Q: The target is a DRTGG domain-containing protein from Bacillota.

Target sequence: MLVKEVIDLLNAREIYIANKDVYDKNYDKAFASDLMSDALALLKDESDEILFITGLANVQSLRTAEVLDIDTILFVRGKPLDMSIVDMAKDLEINLFQTDATMFEACGKLYEAGMRR

Starting minibinder sequence: SLAAMKALLRKEVKEIIIIAFSLVDSPRGAPEKVSALIKALKKNKKDIGNPELSRLIDDYIRKLKASGYPGMVKHSLQFQNKLMDIYRKIMNSN

This is the structural model for those sequences.
């Protein structure tokens, strides 16, 4: 699924774009969690491109993405992202998107559209 | 080789971070988590042998052994930041 399709499906906002090549990236796999230790344990050996979906709007989500070599995070529930999160994303070259959708709505729509874990 | 060392460092840093996050997330099972964390840290020193990283690891192990749980959380968060700074320097080197 292209990032452009994700944006349209979820009415997502672009918070920070590290690389415009993200719009041409295809994500077949997504992972959704608010518990970073679970994401780390389950994805530590993952080699595929992962769209990371979380409601945890803090620096721990960015640290998790960094460790897992994930380049794109979708924040749910319209959670405001303070300057420290955006600054860390700039330093790490991580793309940040945000949707007003709940975790369940976002995961449901993406799964119906073909995203898997 | 440099590539082989970088691959091993990446694997071991992931393991260290996984255990450190688990310790920070809950005090439940903290003694076992601290034991596993110290084992992973010592393995990294042996396998990688980077002087700057080894000094950070020695300092962190000492702090873990000297602290109650709230101190462990504080030291783990500080350690994670410094670990990832050194990790990025190594991974970006030629």
């Amino acid at each position: 699924m292209l990032v452009k399709e994700v944006i349209d499906l979820l009415n997502a906002r672009e918070i920070y774009i590290a690389n415009k090549d993200v719009y041409d990236k295809n994500y077949d796999k997504a992972f959704a969690s608010d518990l970073m230790s679970d994401a780390l344990a389950l994805l530590k050996d993952e080699s595929d491109e992962i769209l990371f979906i979380t409601g945890l709007a803090n620096v721990q989500s960015l640290r998790t993405a960094e460790v897992l070599d994930i380049d794109t995070i979708l924040f749910v529930r319209g959670k405001p992202l303070d300057m420290s999160i955006v600054d860390m994303a700039k330093d790490l070259e991580i793309n940040l998107f945000q949707t007003d959708a709940t975790m369940f709505e976002a995961c449901g729509k993406l799964y119906e559209a073909g995203m898997r874990r | 080789s440099l590539a082989a060392m970088k691959a091993l460092l990446r694997k071991e840093v992931k393991e260290i971070i996984i255990i450190a996050f688990s310790l920070v997330d809950s005090p439940r099972g903290a003694p076992e988590k601290v034991s596993a964390l110290i084992k992973a840290l010592k393995k990294n020193k042996k396998d990688i042998g980077n002087p700057e990283l080894s000094r950070l690891i020695d300092d962190y192990i000492r702090k873990l052994k000297a602290s109650g749980y709230p101190g462990m959380v504080k030291h783990s968060l500080q350690f994670q930041n410094k670990l990832m700074d050194i990790y990025r320097k190594i991974m970006n080197s030629n």

A: All structures and binding changes here are computed predictions, not measurements.

Q: The first round changes the binder from N to Q at position 81 and M to R at position 84. What happens?

A: The pair is expected to hurt, so the starting design remains the current lead. In helix 4, N81 hydrogen-bonds to target R63, and M84 rests against target R63, E66 and V67. The variant cannot be placed reliably on the target, so repulsion between the new arginine and R63 is only a possible explanation.

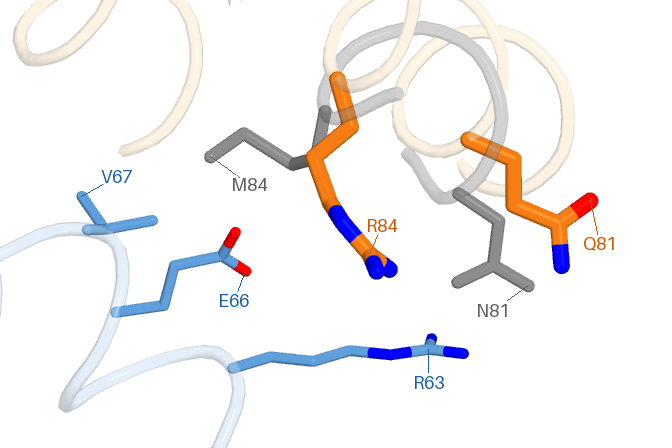
M to R at position 84 and N to Q at position 81, with old side chains gray, new ones orange and target R63, E66 and V67 blue. Throughout, dashed lines are the polar contacts of just the one model drawn; the description keeps to bonds found in a majority of the models.

Q: What about K to I at position 14 and I to M at position 17?

A: Computed binding goes up sharply, and this becomes the current lead. Both helix 1 positions originally touch only target V67. Now I14 also reaches target K44, and M17 extends to target L40 and R63. Together they probably cover this largely nonpolar patch better, though their contributions cannot be separated.

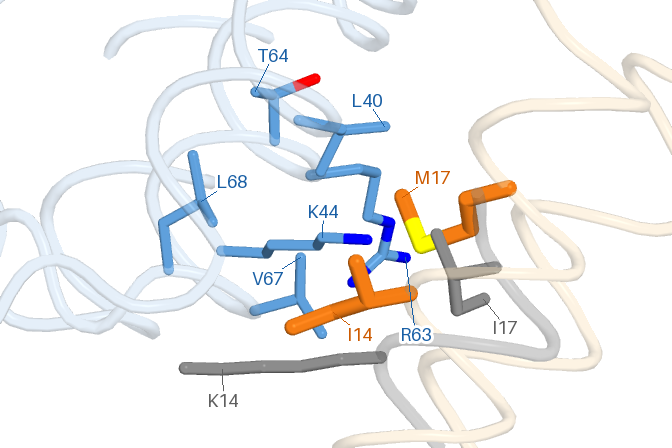
K to I at position 14 and I to M at position 17, beside target L40, K44, R63 and V67.

Q: And Q to I at position 80?

A: It is predicted to strengthen binding and is carried forward. The glutamine in helix 4 has no lasting target contact, whereas isoleucine leans on target R63, plausibly against the nonpolar part of that side chain. Binder D25 also gains hydrogen bonds to the backbone of target M36 and S37.

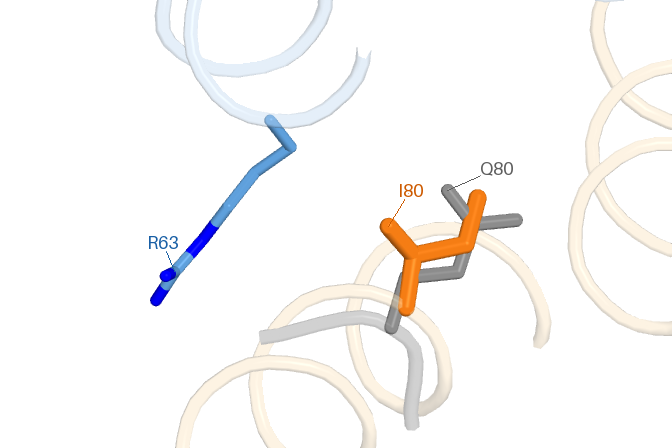
Q to I at position 80, beside target R63.

Q: How does F to H at position 21 fare?

A: Computed binding is about the same, so phenylalanine stays. Either ring sits against target M36, S37, L40 and Q60, suggesting that histidine can fill the same space. Elsewhere, binder N81 switches its hydrogen bond from target R63 to Q60, and binder I80 loses touch with R63.

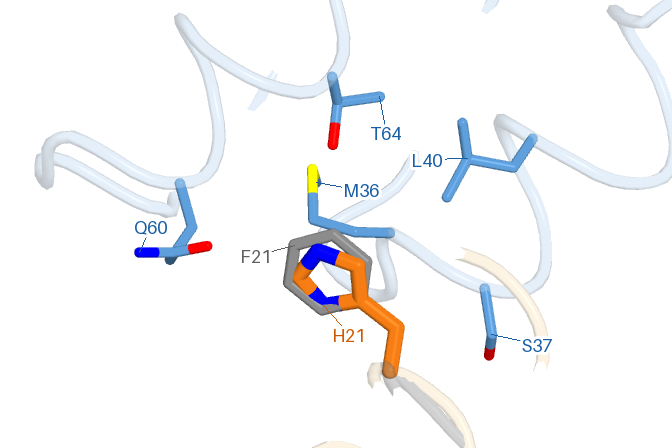
F to H at position 21, with target M36, S37, L40 and Q60.

Q: What does I to Y at position 14 do?

A: The variant is predicted to bind more weakly than the current lead. Tyrosine hydrogen-bonds to the backbone of target L40 and K44 and reaches L68, but gives up isoleucine's contact with V67. Binder I18 and Y87 also lose their contacts with target A41 and V67, respectively, so the bulky ring may disturb the surrounding fit.

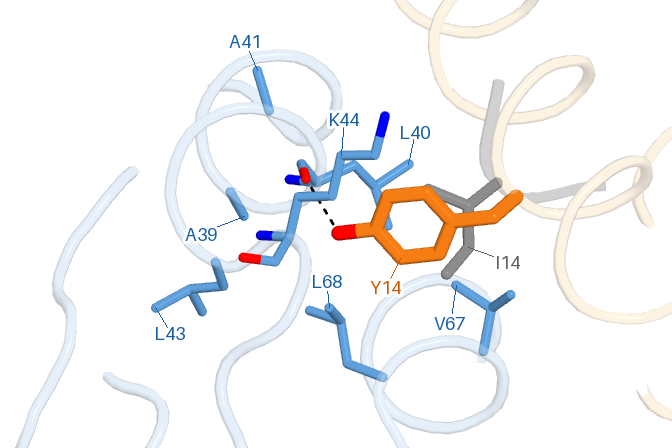
I to Y at position 14, with target L40, K44, V67 and L68.

Q: What about M to N at position 17 with D to W at position 85?

A: Computed binding goes down steeply. Methionine spans target L40, R63 and V67, while the shorter, polar asparagine only grazes L40. In helix 4, tryptophan forfeits D85's salt bridge to target R63 and finds no stable partner. Either loss could matter.

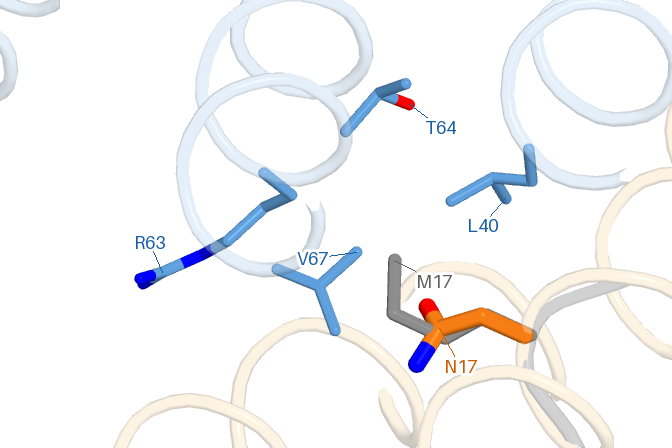
M to N at position 17, with target L40, R63, T64 and V67.

Q: And I to L at position 18?

A: Predicted binding is essentially unchanged, and the current lead keeps isoleucine. Both side chains lie against target L40 and A41, so this helix 1 site seems indifferent to where the chain branches.

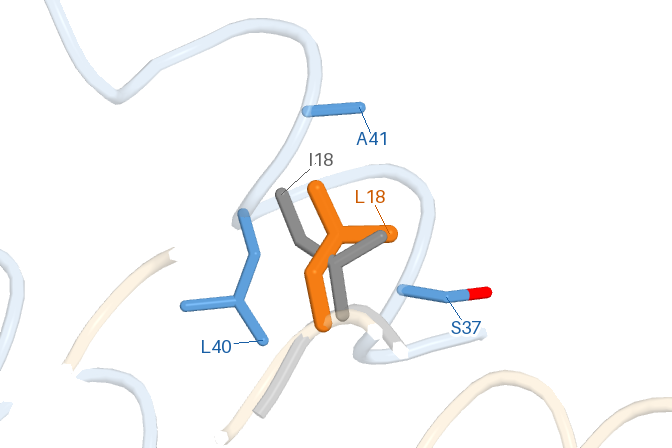
I to L at position 18, near target S37, L40 and A41.

Q: This round pairs V to Y at position 24 with R to K at position 88. What is the result?

A: It performs about as well as the current lead in silico, and neither mutation is kept. Tyrosine settles against target Q60, which valine only brushes. Lysine leaves arginine's place near target R63 and L92 and hydrogen-bonds to the backbone of target D91. Any gain may be offset, as binder D25 loses its bonds to the target backbone and binder L77 loses contact with Q60.

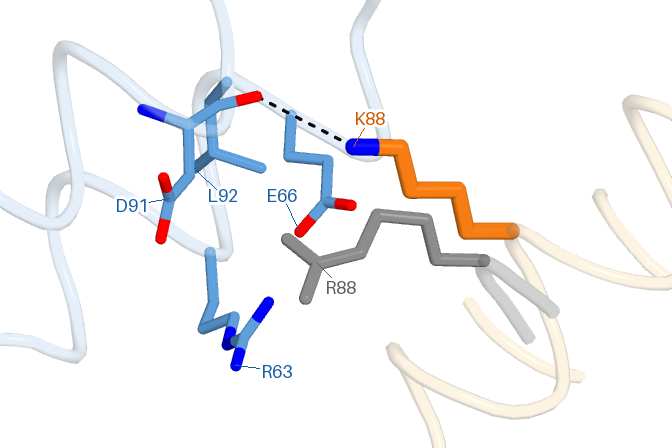
R to K at position 88, with target R63, E66, D91 and L92.

Q: What about R to K at position 88 alone?

A: Computed binding holds level, so arginine stays. Lysine keeps the contact with target L92, bonds to the backbone of target D91 and avoids the positive charge of target R63. These changes look favorable, so the contacts do not explain the lack of benefit.

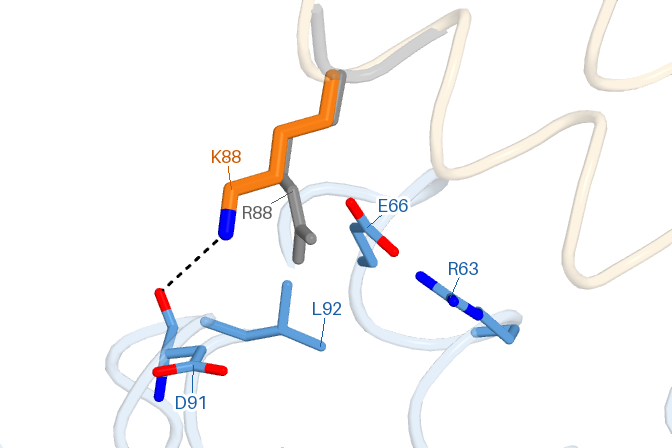
R to K at position 88, near target R63, E66, D91 and L92.

Q: How about I to R at position 14, I to T at position 18 and N to I at position 81?

A: The combination is expected to hurt badly. R14 forms a salt bridge with target D69 and bonds to the backbone of target K44 and V67, while binder R10 loses its bond to V67. T18 keeps target A41 but loses L40, and I81 trades the hydrogen bond to target R63 for contact with V59. Polar side chains may suit the patch around L40 poorly, but no single mutation can be blamed.

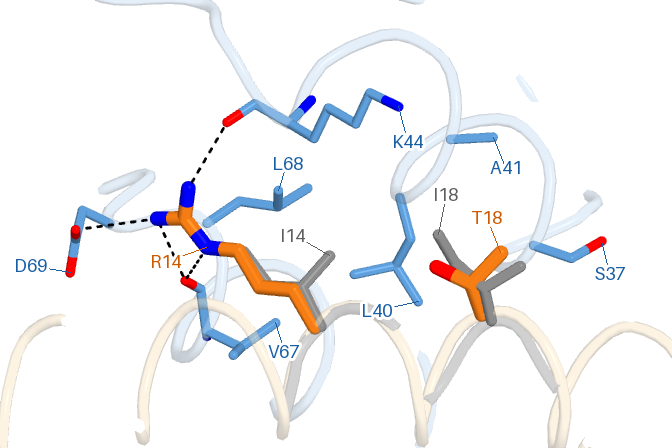
I to R at position 14 and I to T at position 18, with target L40, A41, K44, V67 and D69.

Q: And I to V at position 14, M to D at position 17 and D to H at position 85?

A: This variant underperforms in silico by a wide margin. Valine preserves the contacts with target K44 and V67, but D17 hardly reaches target L40 and V67, and H85 loses the salt bridge to target R63. As with N17 and W85, a short polar residue replaces methionine just as that bridge disappears, so the two effects remain entangled.

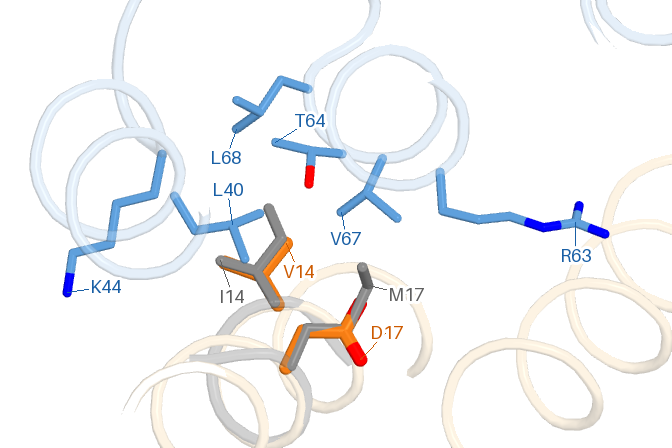
I to V at position 14 and M to D at position 17, with target L40, K44, R63 and V67.

Q: What comes of D to E at position 25, P to K at position 31 and M to A at position 84?

A: The variant is predicted to bind more tightly and becomes the current lead. Like aspartate, E25 touches target L35 and hydrogen-bonds to M36 and S37. Position 31, in helix 2, has no persistent target contact either way. A84 keeps target R63 but drops E66 and V67, while binder I14 gains target L40 and binder I80 loses R63. The smaller alanine might let the helices settle differently, but the contacts offer no clear explanation.

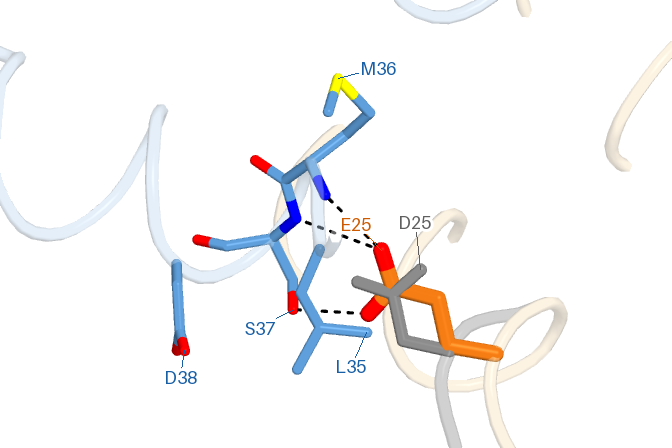
D to E at position 25, with target L35, M36, S37 and D38.

Q: On that background, what does I to R at position 14 do alone?

A: It is predicted to weaken binding. Arginine again bridges to target D69 and bonds to the backbone of K44 and V67, but it loses isoleucine's contact with target L40, and binder R10 loses its bond to K44. The new arginine may compete for partners that R10 already serves.

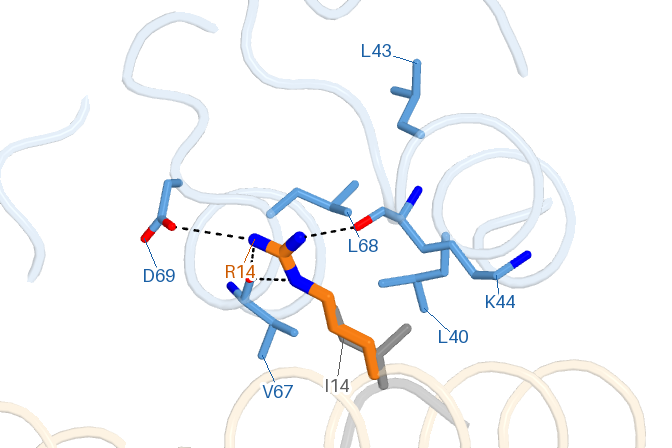
I to R at position 14, with target L40, K44, V67 and D69.

Q: And I to M at position 18?

A: Computed binding is much the same, so isoleucine remains. Methionine adds target S37 to the contacts with L40 and A41, while binder M17 loses L40. The longer chain seems only to redistribute the packing.

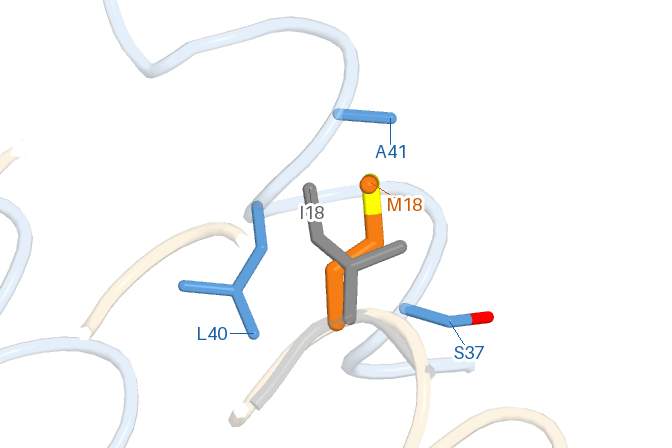
I to M at position 18, near target S37, L40 and A41.

Q: What about R to I at position 10, M to Y at position 17 and R to K at position 88?

A: Together they underperform the current lead in silico. I10 loses both the salt bridge to target D69 and the bond to the K44 backbone. Y17 holds target R63 and V67 but not L40. K88 gives up target L92 and the salt bridge that R88 now makes with target E66, and binder D85's bridge to R63 also goes. The lost charge pairs plausibly contribute.

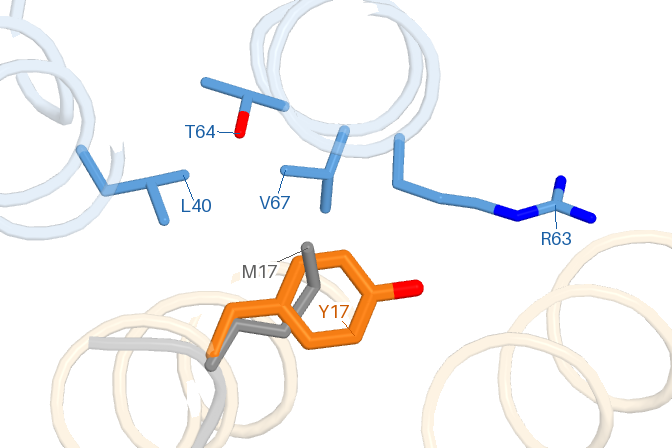
M to Y at position 17, with target L40, R63, T64 and V67.

Q: How do I to L at position 14, F to I at position 21 and E to L at position 25 fare?

A: They are predicted to weaken binding greatly. No trustworthy bound arrangement emerges, so the new contacts are unknown. The mutations reshape the side chain facing target L40, K44 and V67, remove the ring beside target M36 and Q60, and remove the carboxylate near target S37. Any of these could contribute.

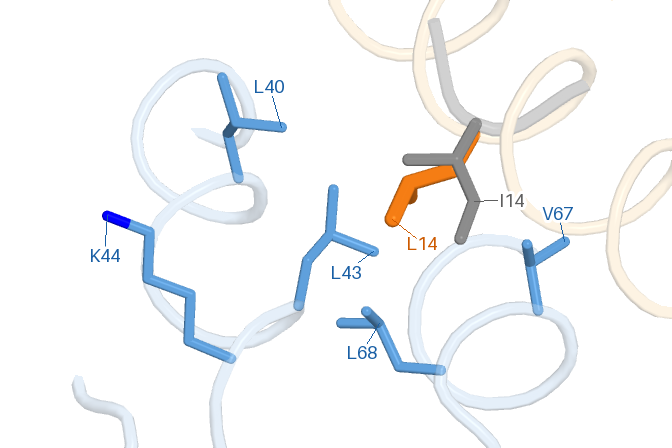
I to L at position 14, with target L40, K44, V67 and L68.

Q: Which design ranks best overall?

A: The one from round twelve, which is predicted to bind far more tightly than the start and has a confidently modelled interface. It carries K to I at position 14, I to M at position 17, D to E at position 25, P to K at position 31, Q to I at position 80 and M to A at position 84.

Its sequence is: SLAAMKALLRKEVIEIMIIAFSLVESPRGAKEKVSALIKALKKNKKDIGNPELSRLIDDYIRKLKASGYPGMVKHSLQFINKLADIYRKIMNSN

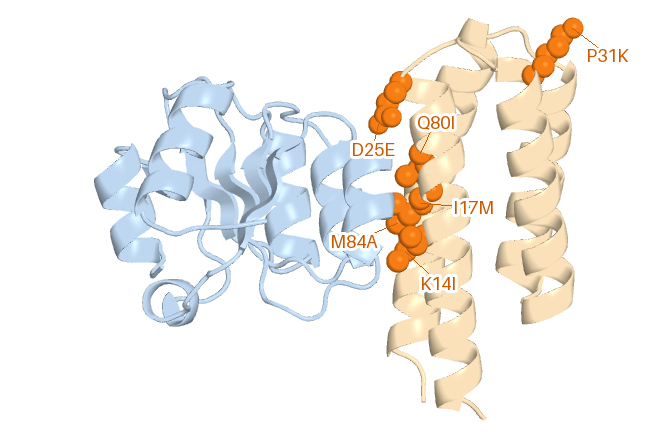
The final complex, with the target pale blue, the binder pale orange and side chains that differ from the start as orange spheres.

Q: What does this target want from a binder?

A: The predictions favor a nonpolar face on helix 1 over target L40 and V67, with isoleucine at position 14 and methionine at 17. Position 18 accepts isoleucine, leucine or methionine, and position 21 a phenylalanine or histidine ring. Around that core, they favor an acidic residue at 25 for target M36 and S37, and arginine at 10 for target D69. On helix 4, N81 and D85 provide polar partners for target R63, isoleucine is preferred to glutamine at 80, alanine suffices at 84, and arginine or lysine can serve at 88.

They argue against tyrosine or arginine at 14, despite the added hydrogen bonds. Short polar residues at 17, and the loss of the polar partners at 10, 25, 81 or 85, also look best avoided, though that evidence comes only from combined mutations.